# Substitutions in a nanobody against polyphenol oxidase

The target is polyphenol oxidase from Desulfovibrionales.

Target sequence: MALNGIEFAFPGISHVRCFFQSRLGGESTGAFMSSNISLDVGDNPKHVVYNRIRLQKELGIQSWCELKQVHDDTLVFDPPETPAGEPAKLEADGSATDKISKALVIKTADCQPILLAHKSGKYIAALHVGWRGNRIAFPVSGVRNFCKQYGIKPVDVLAVRGPSLGPAEAQFVNFEHEWGVEWADWFSRKTNTMNLWQLTKHQLHLAGLPEEQIFGLDLCTKTLEDEFYSYRRDKVTGRQAAVIWIEQEL

Starting nanobody, numbered sequentially like the target: QVKLQESGGGLVQPGESLTLSCAVSVRFFIAYLMGWYRQAPGKQREMVASITHDGRANYLDSVKGRFTVSRDNTKNTVKLQMNSLKPEDTAIYYCNAIELYLADKPQYWGQGTQVTVSS

Folding the sequences together gives this model.
């Protein structure tokens, strides 16, 4: 069966799997219709457990590692696996691992999920980057700390940014307070919008990734309401998963 | 399986209009770059128009201003509105889809629909 989401493949490292979940194909109802995987948004926990287990089975993984995302710049290594019936407790906005079959998850409804892999296929990371994460340059510090932990170089890191709030929809009505003039190259005064996708690409490049190793799914979560949850569209809504793992070779 | 089926071809007089349609059977249509190509007898297949999921379109210079490509992401359809048709527009028109996020970016083609503009 076709999966209810979008698979991405980094060139040359097919054993690193990347998957961006859509909102389709689950048991959730109402505002959470239908494949919400978050226990922290007010959905029925039985539906969330079903949605988590179904997705894990469809991906061929036994479990995964979630974070209690707090919109900061903390990267943790080898986070604990999250039982399907429990919310994540470890506060962080990124995780990394060198373990085969250890799936890392970022939960989103507009924030940017950034999946990282070393070109060897041996080291992976996942970053949760909202606009506050961009403002504190988490794509830079996250890459730097990932590379320091494993003794690898940013020039050998590939990144993909998943579905998130697009440049036509990322409005900031108080740009001077929220950002400031040093961010003006990314701001359109005509529409009062920030190009968070290009800003993230810029920050990953500043961290040392070659531009040709920075990929993006240019899919706006707010505009694509049939496919994705969006907090900017609906204040009560679900979360989709972005998942990365190193698949075991047979 | 990705399947593309064109319709709307036919025989018309110069200056008239036609609308081509392509029905696309895929799960996540928004992950595809859609387009129209054409091939006249003895000539190479050429891109006529392409369109991203969010409506950004590109056109062959000779059709710009006369042809309009559009897509409906809820119905998984792509349309080519062809206005002010000329005899040189006579060709088989093919719907094309590119799966953007797989490494090899596979392409899929319809069977084609004939457009003939009488001289």
């Amino acid at each position: 069966m076709a999966l209810n989401g979008i698979e991405f493949a980094f060139p040359g490292i097919s054993h690193v799997r990347c998957f961006f979940q859509s909102r389709l194909g689950g048991e959730s109802t109402g505002a959470f219709m239908s494949s919400n995987i978050s226990l922290d948004v007010g959905d029925n926990p039985k539906h969330v457990v079903y949605n988590r287990i179904r997705l894990q089975k469809e991906l061929g993984i036994q479990s995964w590692c979630e974070l209690k995302q707090v919109h900061d710049d903390t990267l943790v290594f080898d986070p604990p696996e999250t039982p399907a019936g429990e919310p994540a407790k470890l506060e962080a906005d990124g995780s990394a691992t060198d373990k085969i079959s250890k799936a890392l998850v970022i939960k989103t409804a507009d924030c940017q999920p950034i999946l990282l892999a070393h070109k060897s296929g041996k080291y992976i990371a996942a970053l949760h980057v909202g606009w506050r994460g961009n403002r504190i340059a988490f794509p830079v510090s996250g890459v730097r700390n990932f590379c320091k932990q494993y003794g690898i170089k940013p020039v050998d890191v590939l990144a993909v940014r998943g579905p998130s709030l697009g440049p036509a929809e990322a409005q900031f009505v108080n740009f001077e307070h929220e950002w400031g003039v040093e961010w003006a190259d990314w701001f359109s005064r005509k529409t009062n919008t920030m190009n968070l996708w290009q800003l993230t690409k810029h920050q990953l490049h500043l961290a040392g990734l070659p531009e040709e190793q920075i990929f993006g799914l240019d899919l706006c979560t707010k505009t694509l309401e049939d496919e994705f949850y969006s907090y900017r569209r609906d204040k009560v809504t679900g979360r989709q998963a972005a998942v990365i793992w190193i698949e075991q070779e047979l | 399986q990705v399947k593309l089926q064109e319709s709307g071809g036919g025989l018309v007089q110069p200056g008239e209009s036609l609308t081509l349609s392509c029905a696309v059977s895929v799960r996540f249509f928004i992950a595809y770059l859609m387009g129209w190509y054409r091939q006249a007898p003895g000539k190479q297949r050429e891109m006529v128009a392409s369109i991203t999921h969010d409506g950004r379109a590109n056109y062959l210079d000779s059709v710009k201003g006369r042809f309009t490509v559009s897509r409906d992401n809820t119905k998984n359809t792509v349309k080519l509105q062809m206005n002010s048709l000329k005899p040189e527009d006579t060709a088989i028109y093919y719907c094309n889809a590119i799966e953007l996020y797989l490494a090899d970016k596979p392409q899929y083609w319809g069977q084609g629909t004939q457009v003939t503009v009488s001289s």

Every structure here, and every gain, loss or tie, is a computational estimate rather than a measurement.

## Trial 1: I30M + E99R

Problem: What happens with methionine at position 30 in CDR1 and arginine at 99 in CDR3?

Solution: The variant ranks far higher and becomes the parent sequence. Glu99 has no steady contact, whereas Arg99 hydrogen-bonds to the backbone of target Glu7. Met30 keeps Ile30's packing against target Leu219 and Glu227 but loses Leu224. Replacing a negative charge near an acidic target residue plausibly helps, though neither substitution is tested alone.

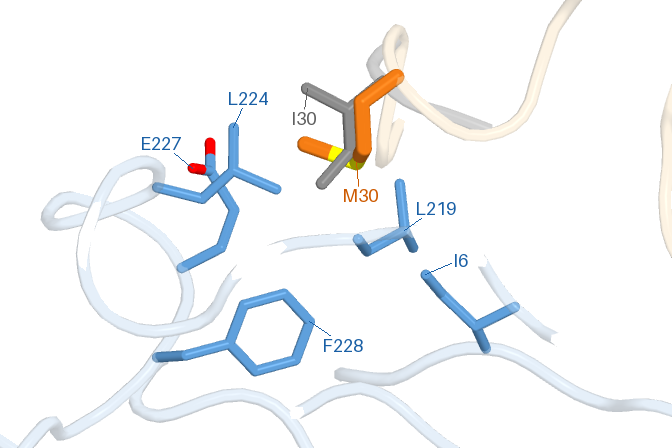
I30M near target Leu219, Leu224 and Glu227, with the old side chain gray, the new one orange and target residues blue. Dashes in these pictures mark polar contacts in a single prediction; the text counts only contacts that most of the models share.

## Trial 2: Y101I + L102I

Problem: How do two adjacent isoleucines fare in CDR3?

Solution: Predicted affinity is far lower, and no reliable binding pose emerges. In the parent sequence, Tyr101 rests on target Leu217 and forms a backbone-to-backbone hydrogen bond with Ala9, while binder Leu102 lies against target Glu7. Isoleucine branches close to the backbone, which may disturb this arrangement at either position.

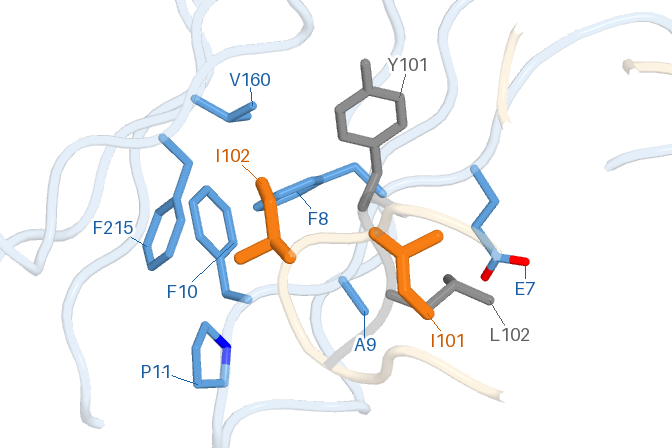
Y101I + L102I, overlaid on the parent sequence's pose, near target Glu7, Phe8 and Ala9.

## Trial 3: R27G + R99Y

Problem: What follows when arginines in CDR1 and CDR3 become glycine and tyrosine?

Solution: This pair ranks far lower. Arg27 hydrogen-bonds to target Asn4 and the backbones of Ala2 and Leu3, all of which Gly27 only grazes. Tyr99 keeps the bond to target Glu7 but carries no charge. The missing side chain at 27, the missing charge at 99, or both could be responsible.

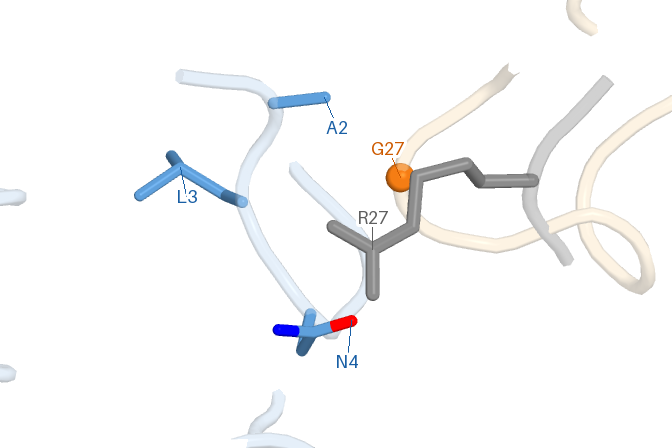
R27G beside target Ala2, Leu3 and Asn4.

## Trial 4: F28D + A103R

Problem: What is the effect of adding an acid to CDR1 and a base to CDR3?

Solution: The design ranks far lower and cannot be placed confidently on the target. Phe28 normally covers target Asn4, Gly5, Ile6, Ser22, Leu24 and Glu227. Aspartate would bring a negative charge onto partly hydrophobic surface beside a glutamate, a likely penalty. Arginine replacing Ala103, which just brushes target Ala9 and Pro11, may also contribute.

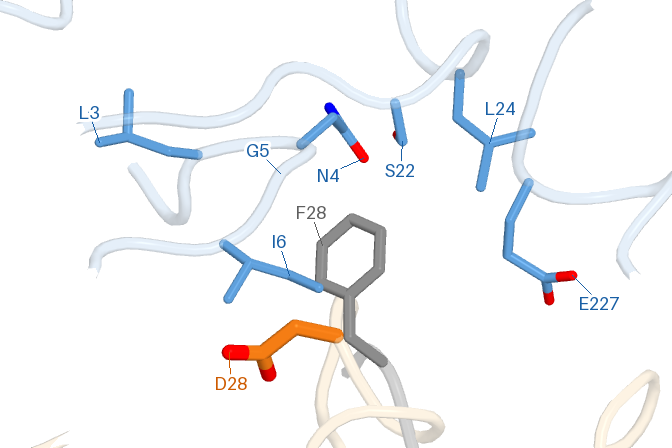
F28D among target Asn4, Gly5, Ile6, Ser22, Leu24 and Glu227.

## Trial 5: F28M

Problem: How does methionine compare with phenylalanine at this CDR1 position?

Solution: Predicted affinity is essentially unchanged, and the parent sequence stays. Met28 keeps contact with target Asn4, Gly5, Ile6 and Ser22 while giving up Leu24 and Glu227. Binder Ala31 now packs against target Ile6. A flexible hydrophobic side chain apparently serves as well as the ring.

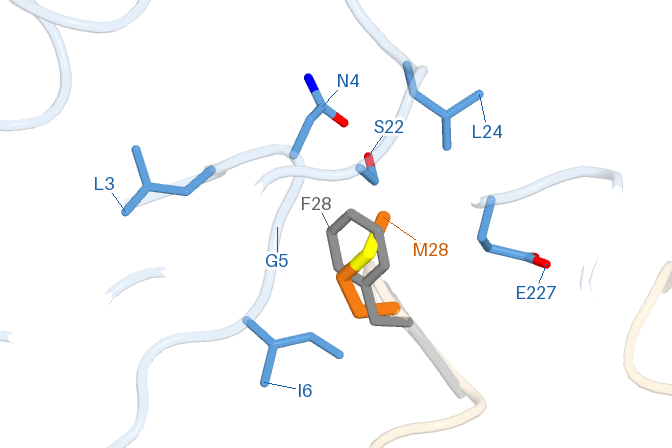
F28M with target Gly5, Ile6, Ser22, Leu24 and Glu227.

## Trial 6: F28V + Y101W

Problem: What comes of a smaller residue in CDR1 and a larger one in CDR3?

Solution: The result ranks far lower. Of Phe28's target partners, Val28 reaches only Gly5 and Ile6. Trp101 retains the contacts with target Ala9 and Leu217 and adds Ile6, Phe8 and Leu219, while binder Met30 slips off Leu219. Valine may be too short, or tryptophan may crowd its neighbors. Extra contacts do not guarantee a better design.

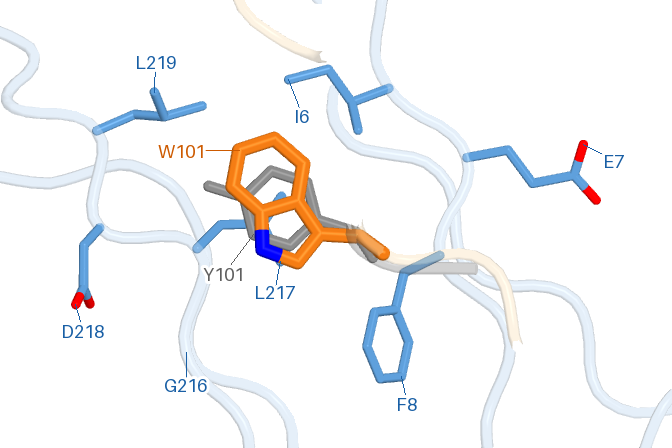
Y101W near target Ile6, Phe8, Leu217 and Leu219.

## Trial 7: A31S

Problem: What does adding a hydroxyl at position 31 in CDR1 do?

Solution: Predicted affinity is far lower, with no dependable pose. Ala31 only lightly touches target Ile6, so the contacts hardly explain so large an effect. One possibility is that the hydroxyl loses its water beside a hydrophobic residue without finding a hydrogen-bond partner.

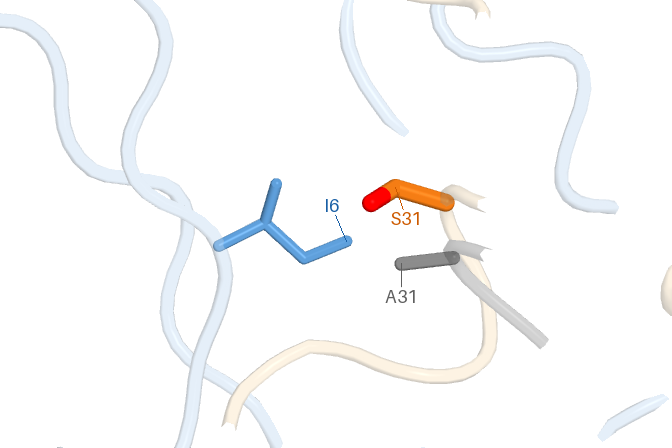
A31S next to target Ile6.

## Trial 8: R27Y + Y101N

Problem: What happens when CDR1 gains a tyrosine and CDR3 trades one for asparagine?

Solution: The variant ranks far lower, and its placement is uncertain. Tyrosine may not reproduce Arg27's hydrogen bonds to target Ala2, Leu3 and Asn4. Small, polar asparagine is also an unlikely stand-in for the ring that Tyr101 lays on target Leu217. The two effects cannot be separated.

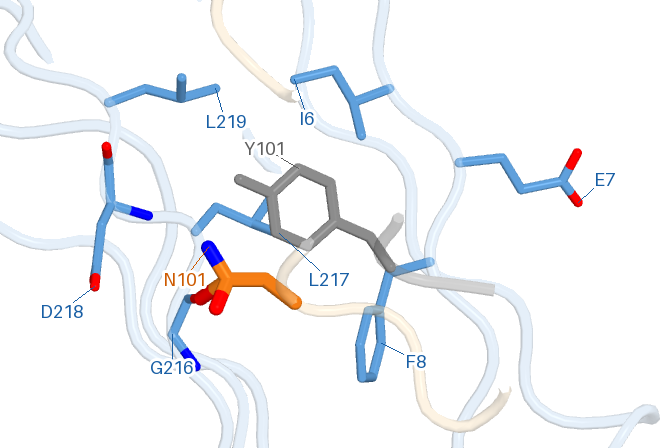
Y101N near target Ile6, Phe8, Leu217 and Leu219.

## Trial 9: A103P

Problem: How does CDR3 respond to a proline at position 103?

Solution: It ranks higher, and A103P joins the parent sequence. Where Ala103 merely skims target Ala9 and Pro11, Pro103 packs against both. Its compact, nonpolar ring seems to suit this target loop, and its restricted backbone may help hold CDR3 in shape.

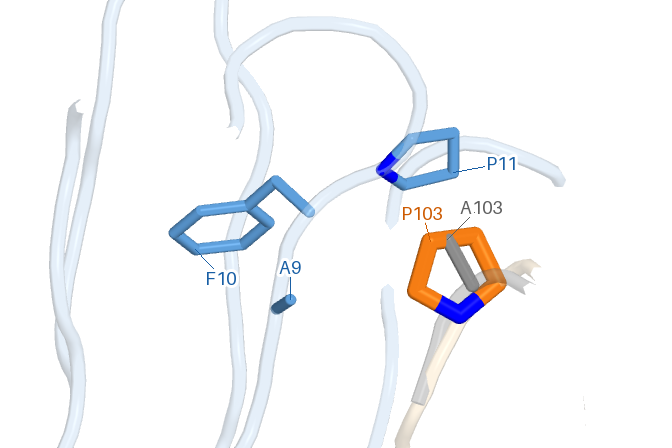
A103P beside target Ala9, Phe10 and Pro11.

## Trial 10: R99E + P103V

Problem: What results from glutamate at 99 and valine at 103, both in CDR3?

Solution: Predicted affinity is far lower, and no convincing pose is found. The pair removes both the arginine that bonds to target Glu7 and the proline lying on target Ala9 and Pro11. Valine is nonpolar but lacks proline's backbone constraint, and Glu99 may repel the target's glutamate.

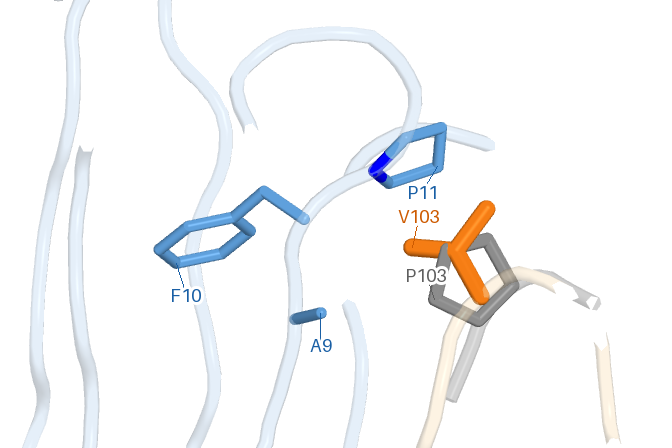
P103V with target Ala9, Phe10 and Pro11.

## Trial 11: A31M + R99K

Problem: How do methionine in CDR1 and lysine in CDR3 fare together?

Solution: They rank lower, and the pose shifts. Met31 reaches target Ile6 and Leu217, but Lys99 makes no steady contact. Binder Phe28 leaves target Asn4, Gly5 and Ser22 for Leu219 and Phe228, and binder Arg27 forms a salt bridge with target Glu227. Bulk at 31 may displace the loop, or lysine's charge may not replace arginine's hydrogen bonding.

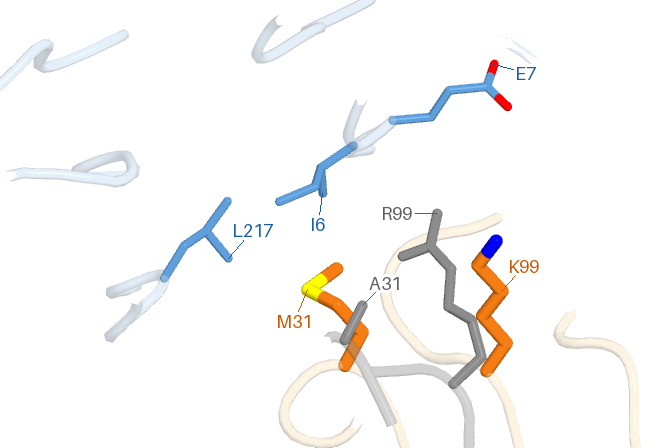
A31M + R99K near target Ile6, Glu7 and Leu217.

## Trial 12: F28M + M30I

Problem: What happens when CDR1 takes methionine at 28 and returns to isoleucine at 30?

Solution: Predicted affinity is higher, and both substitutions enter the parent sequence. Met28 covers less than Phe28, touching target Gly5, Ile6 and Ser22. Ile30 adds target Leu224 and Phe228 to Met30's Leu219 and Glu227, and binder His53 regains Leu224. Since F28M alone is neutral in trial 5, the gain probably comes from Ile30 filling this hydrophobic patch, perhaps helped by Met28.

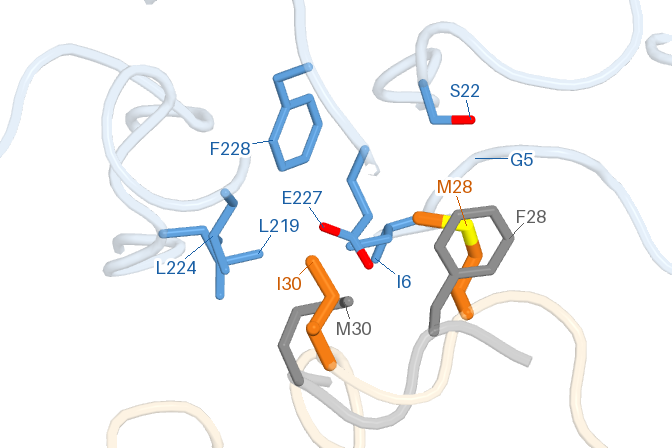
F28M + M30I with target Gly5, Ile6, Ser22, Leu219, Leu224 and Phe228.

## Trial 13: A57T + R99E

Problem: What is the effect of threonine in CDR2 alongside glutamate in CDR3?

Solution: This combination ranks far lower. Neither alanine nor threonine at 57 makes steady contact with the target, while Glu99 loses Arg99's hydrogen bond to target Glu7. Position 99 is therefore the likelier cause, consistent with trials 1 and 10, although an indirect effect of Thr57 remains possible.

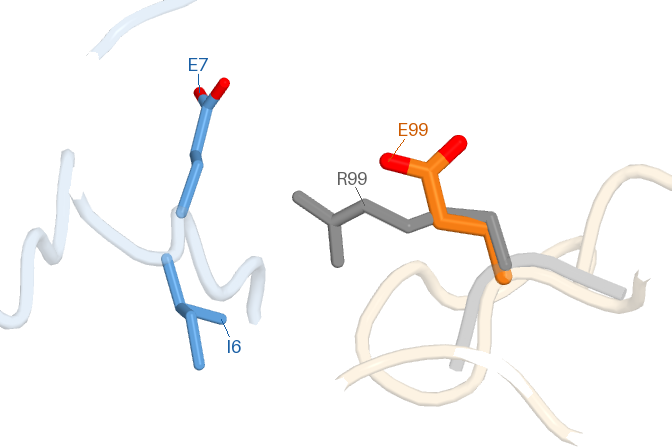
R99E beside target Ile6 and Glu7.

## Trial 14: R27I

Problem: How does isoleucine compare with arginine at position 27 in CDR1?

Solution: The two rank about equally, so the parent sequence keeps Arg27. Ile27 loses the hydrogen bond to target Asn4 but still packs against Ala2 and Asn4. Here, packing appears sufficient without the charge or the bond, which cautions against blaming trials 3 and 8 on Arg27's lost hydrogen bonds alone.

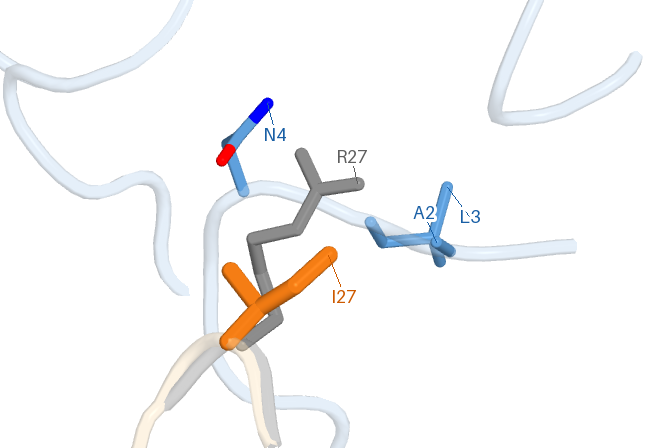
R27I beside target Ala2, Leu3 and Asn4.

## Trial 15: M28Y + Y101A

Problem: What follows from tyrosine at 28 in CDR1 and alanine at 101 in CDR3?

Solution: Predicted affinity is far lower, and the complex has no trustworthy pose. Alanine removes the ring that Tyr101 now rests on target Leu217 and Leu219. Tyr28 would add a hydroxyl where Met28 meets target Gly5, Ile6 and Ser22. Because the similar phenylalanine is tolerated at 28, losing Tyr101 seems the stronger suspect.

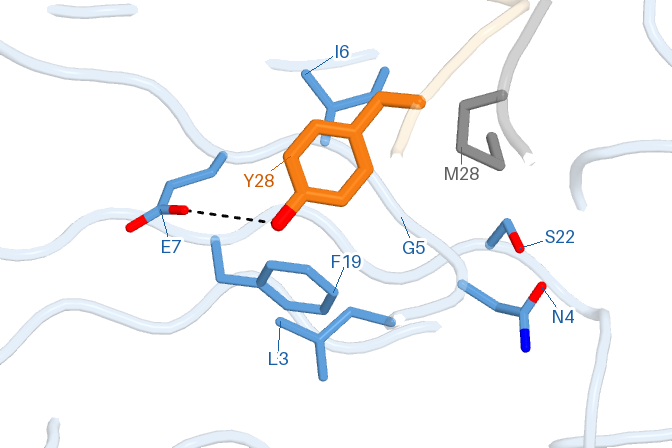
M28Y near target Gly5, Ile6 and Ser22.

## Trial 16: H53Y + P103D

Problem: What do tyrosine in CDR2 and aspartate in CDR3 do together?

Solution: The pair ranks lower. Tyr53 keeps His53's packing on target Leu219 and Leu224 and hydrogen-bonds to the backbone of Asp218. Asp103 bonds to the backbone of target Gly12 and still touches Pro11, but loses Ala9. The new bonds may not repay the loss of proline's fit and rigidity, though neither substitution is isolated.

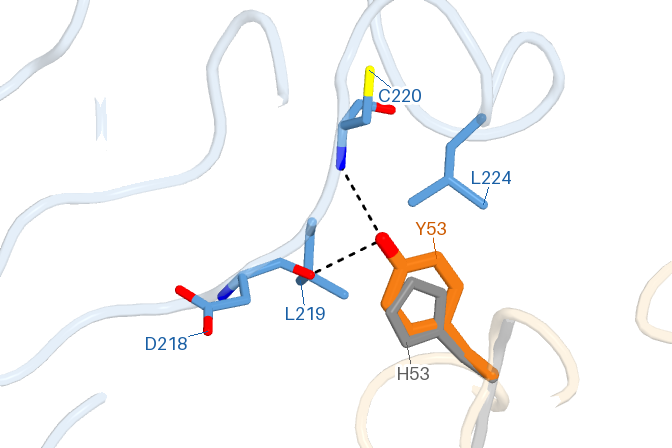
H53Y near target Asp218, Leu219 and Leu224.

## What the predictions favor

The best design is the parent sequence from trial 12, differing from the start by F28M + E99R + A103P. It ranks far higher than the starting nanobody, and its predicted interface is confident.

Final sequence: QVKLQESGGGLVQPGESLTLSCAVSVRMFIAYLMGWYRQAPGKQREMVASITHDGRANYLDSVKGRFTVSRDNTKNTVKLQMNSLKPEDTAIYYCNAIRLYLPDKPQYWGQGTQVTVSS

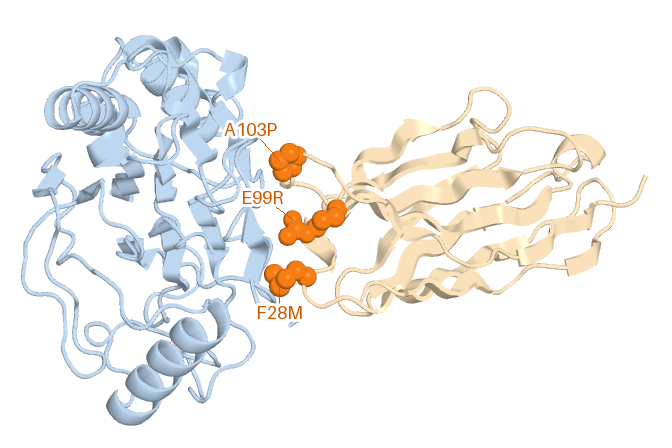
The final complex, with the target pale blue, the binder pale orange and side chains that differ from the start as orange spheres.

In CDR1, the predictions favor hydrophobic side chains: methionine or phenylalanine at 28 against target Gly5, Ile6 and Ser22, and isoleucine at 30 against Leu219, Leu224 and Phe228. Binder His53 in CDR2 shares those leucines. Position 31 does best as alanine beside target Ile6, while 27 accepts arginine or isoleucine against target Ala2 and Asn4.

In CDR3, they favor Arg99 bonding to the backbone of target Glu7, Tyr101 pairing its backbone with target Ala9 while covering Leu217 and Leu219, and Pro103 against target Ala9 and Pro11. Every replacement of Arg99 or Tyr101 ranks lower, although each comes with a second substitution.

The clearest thing to avoid is serine at 31. Paired substitutions also argue against glutamate at 99, aspartate or valine at 28, and giving up Pro103. Added bulk or hydrogen bonds are not enough in themselves: the predictions favor side chains that fit the target's hydrophobic patches while preserving the bonds to its backbone at Glu7 and Ala9.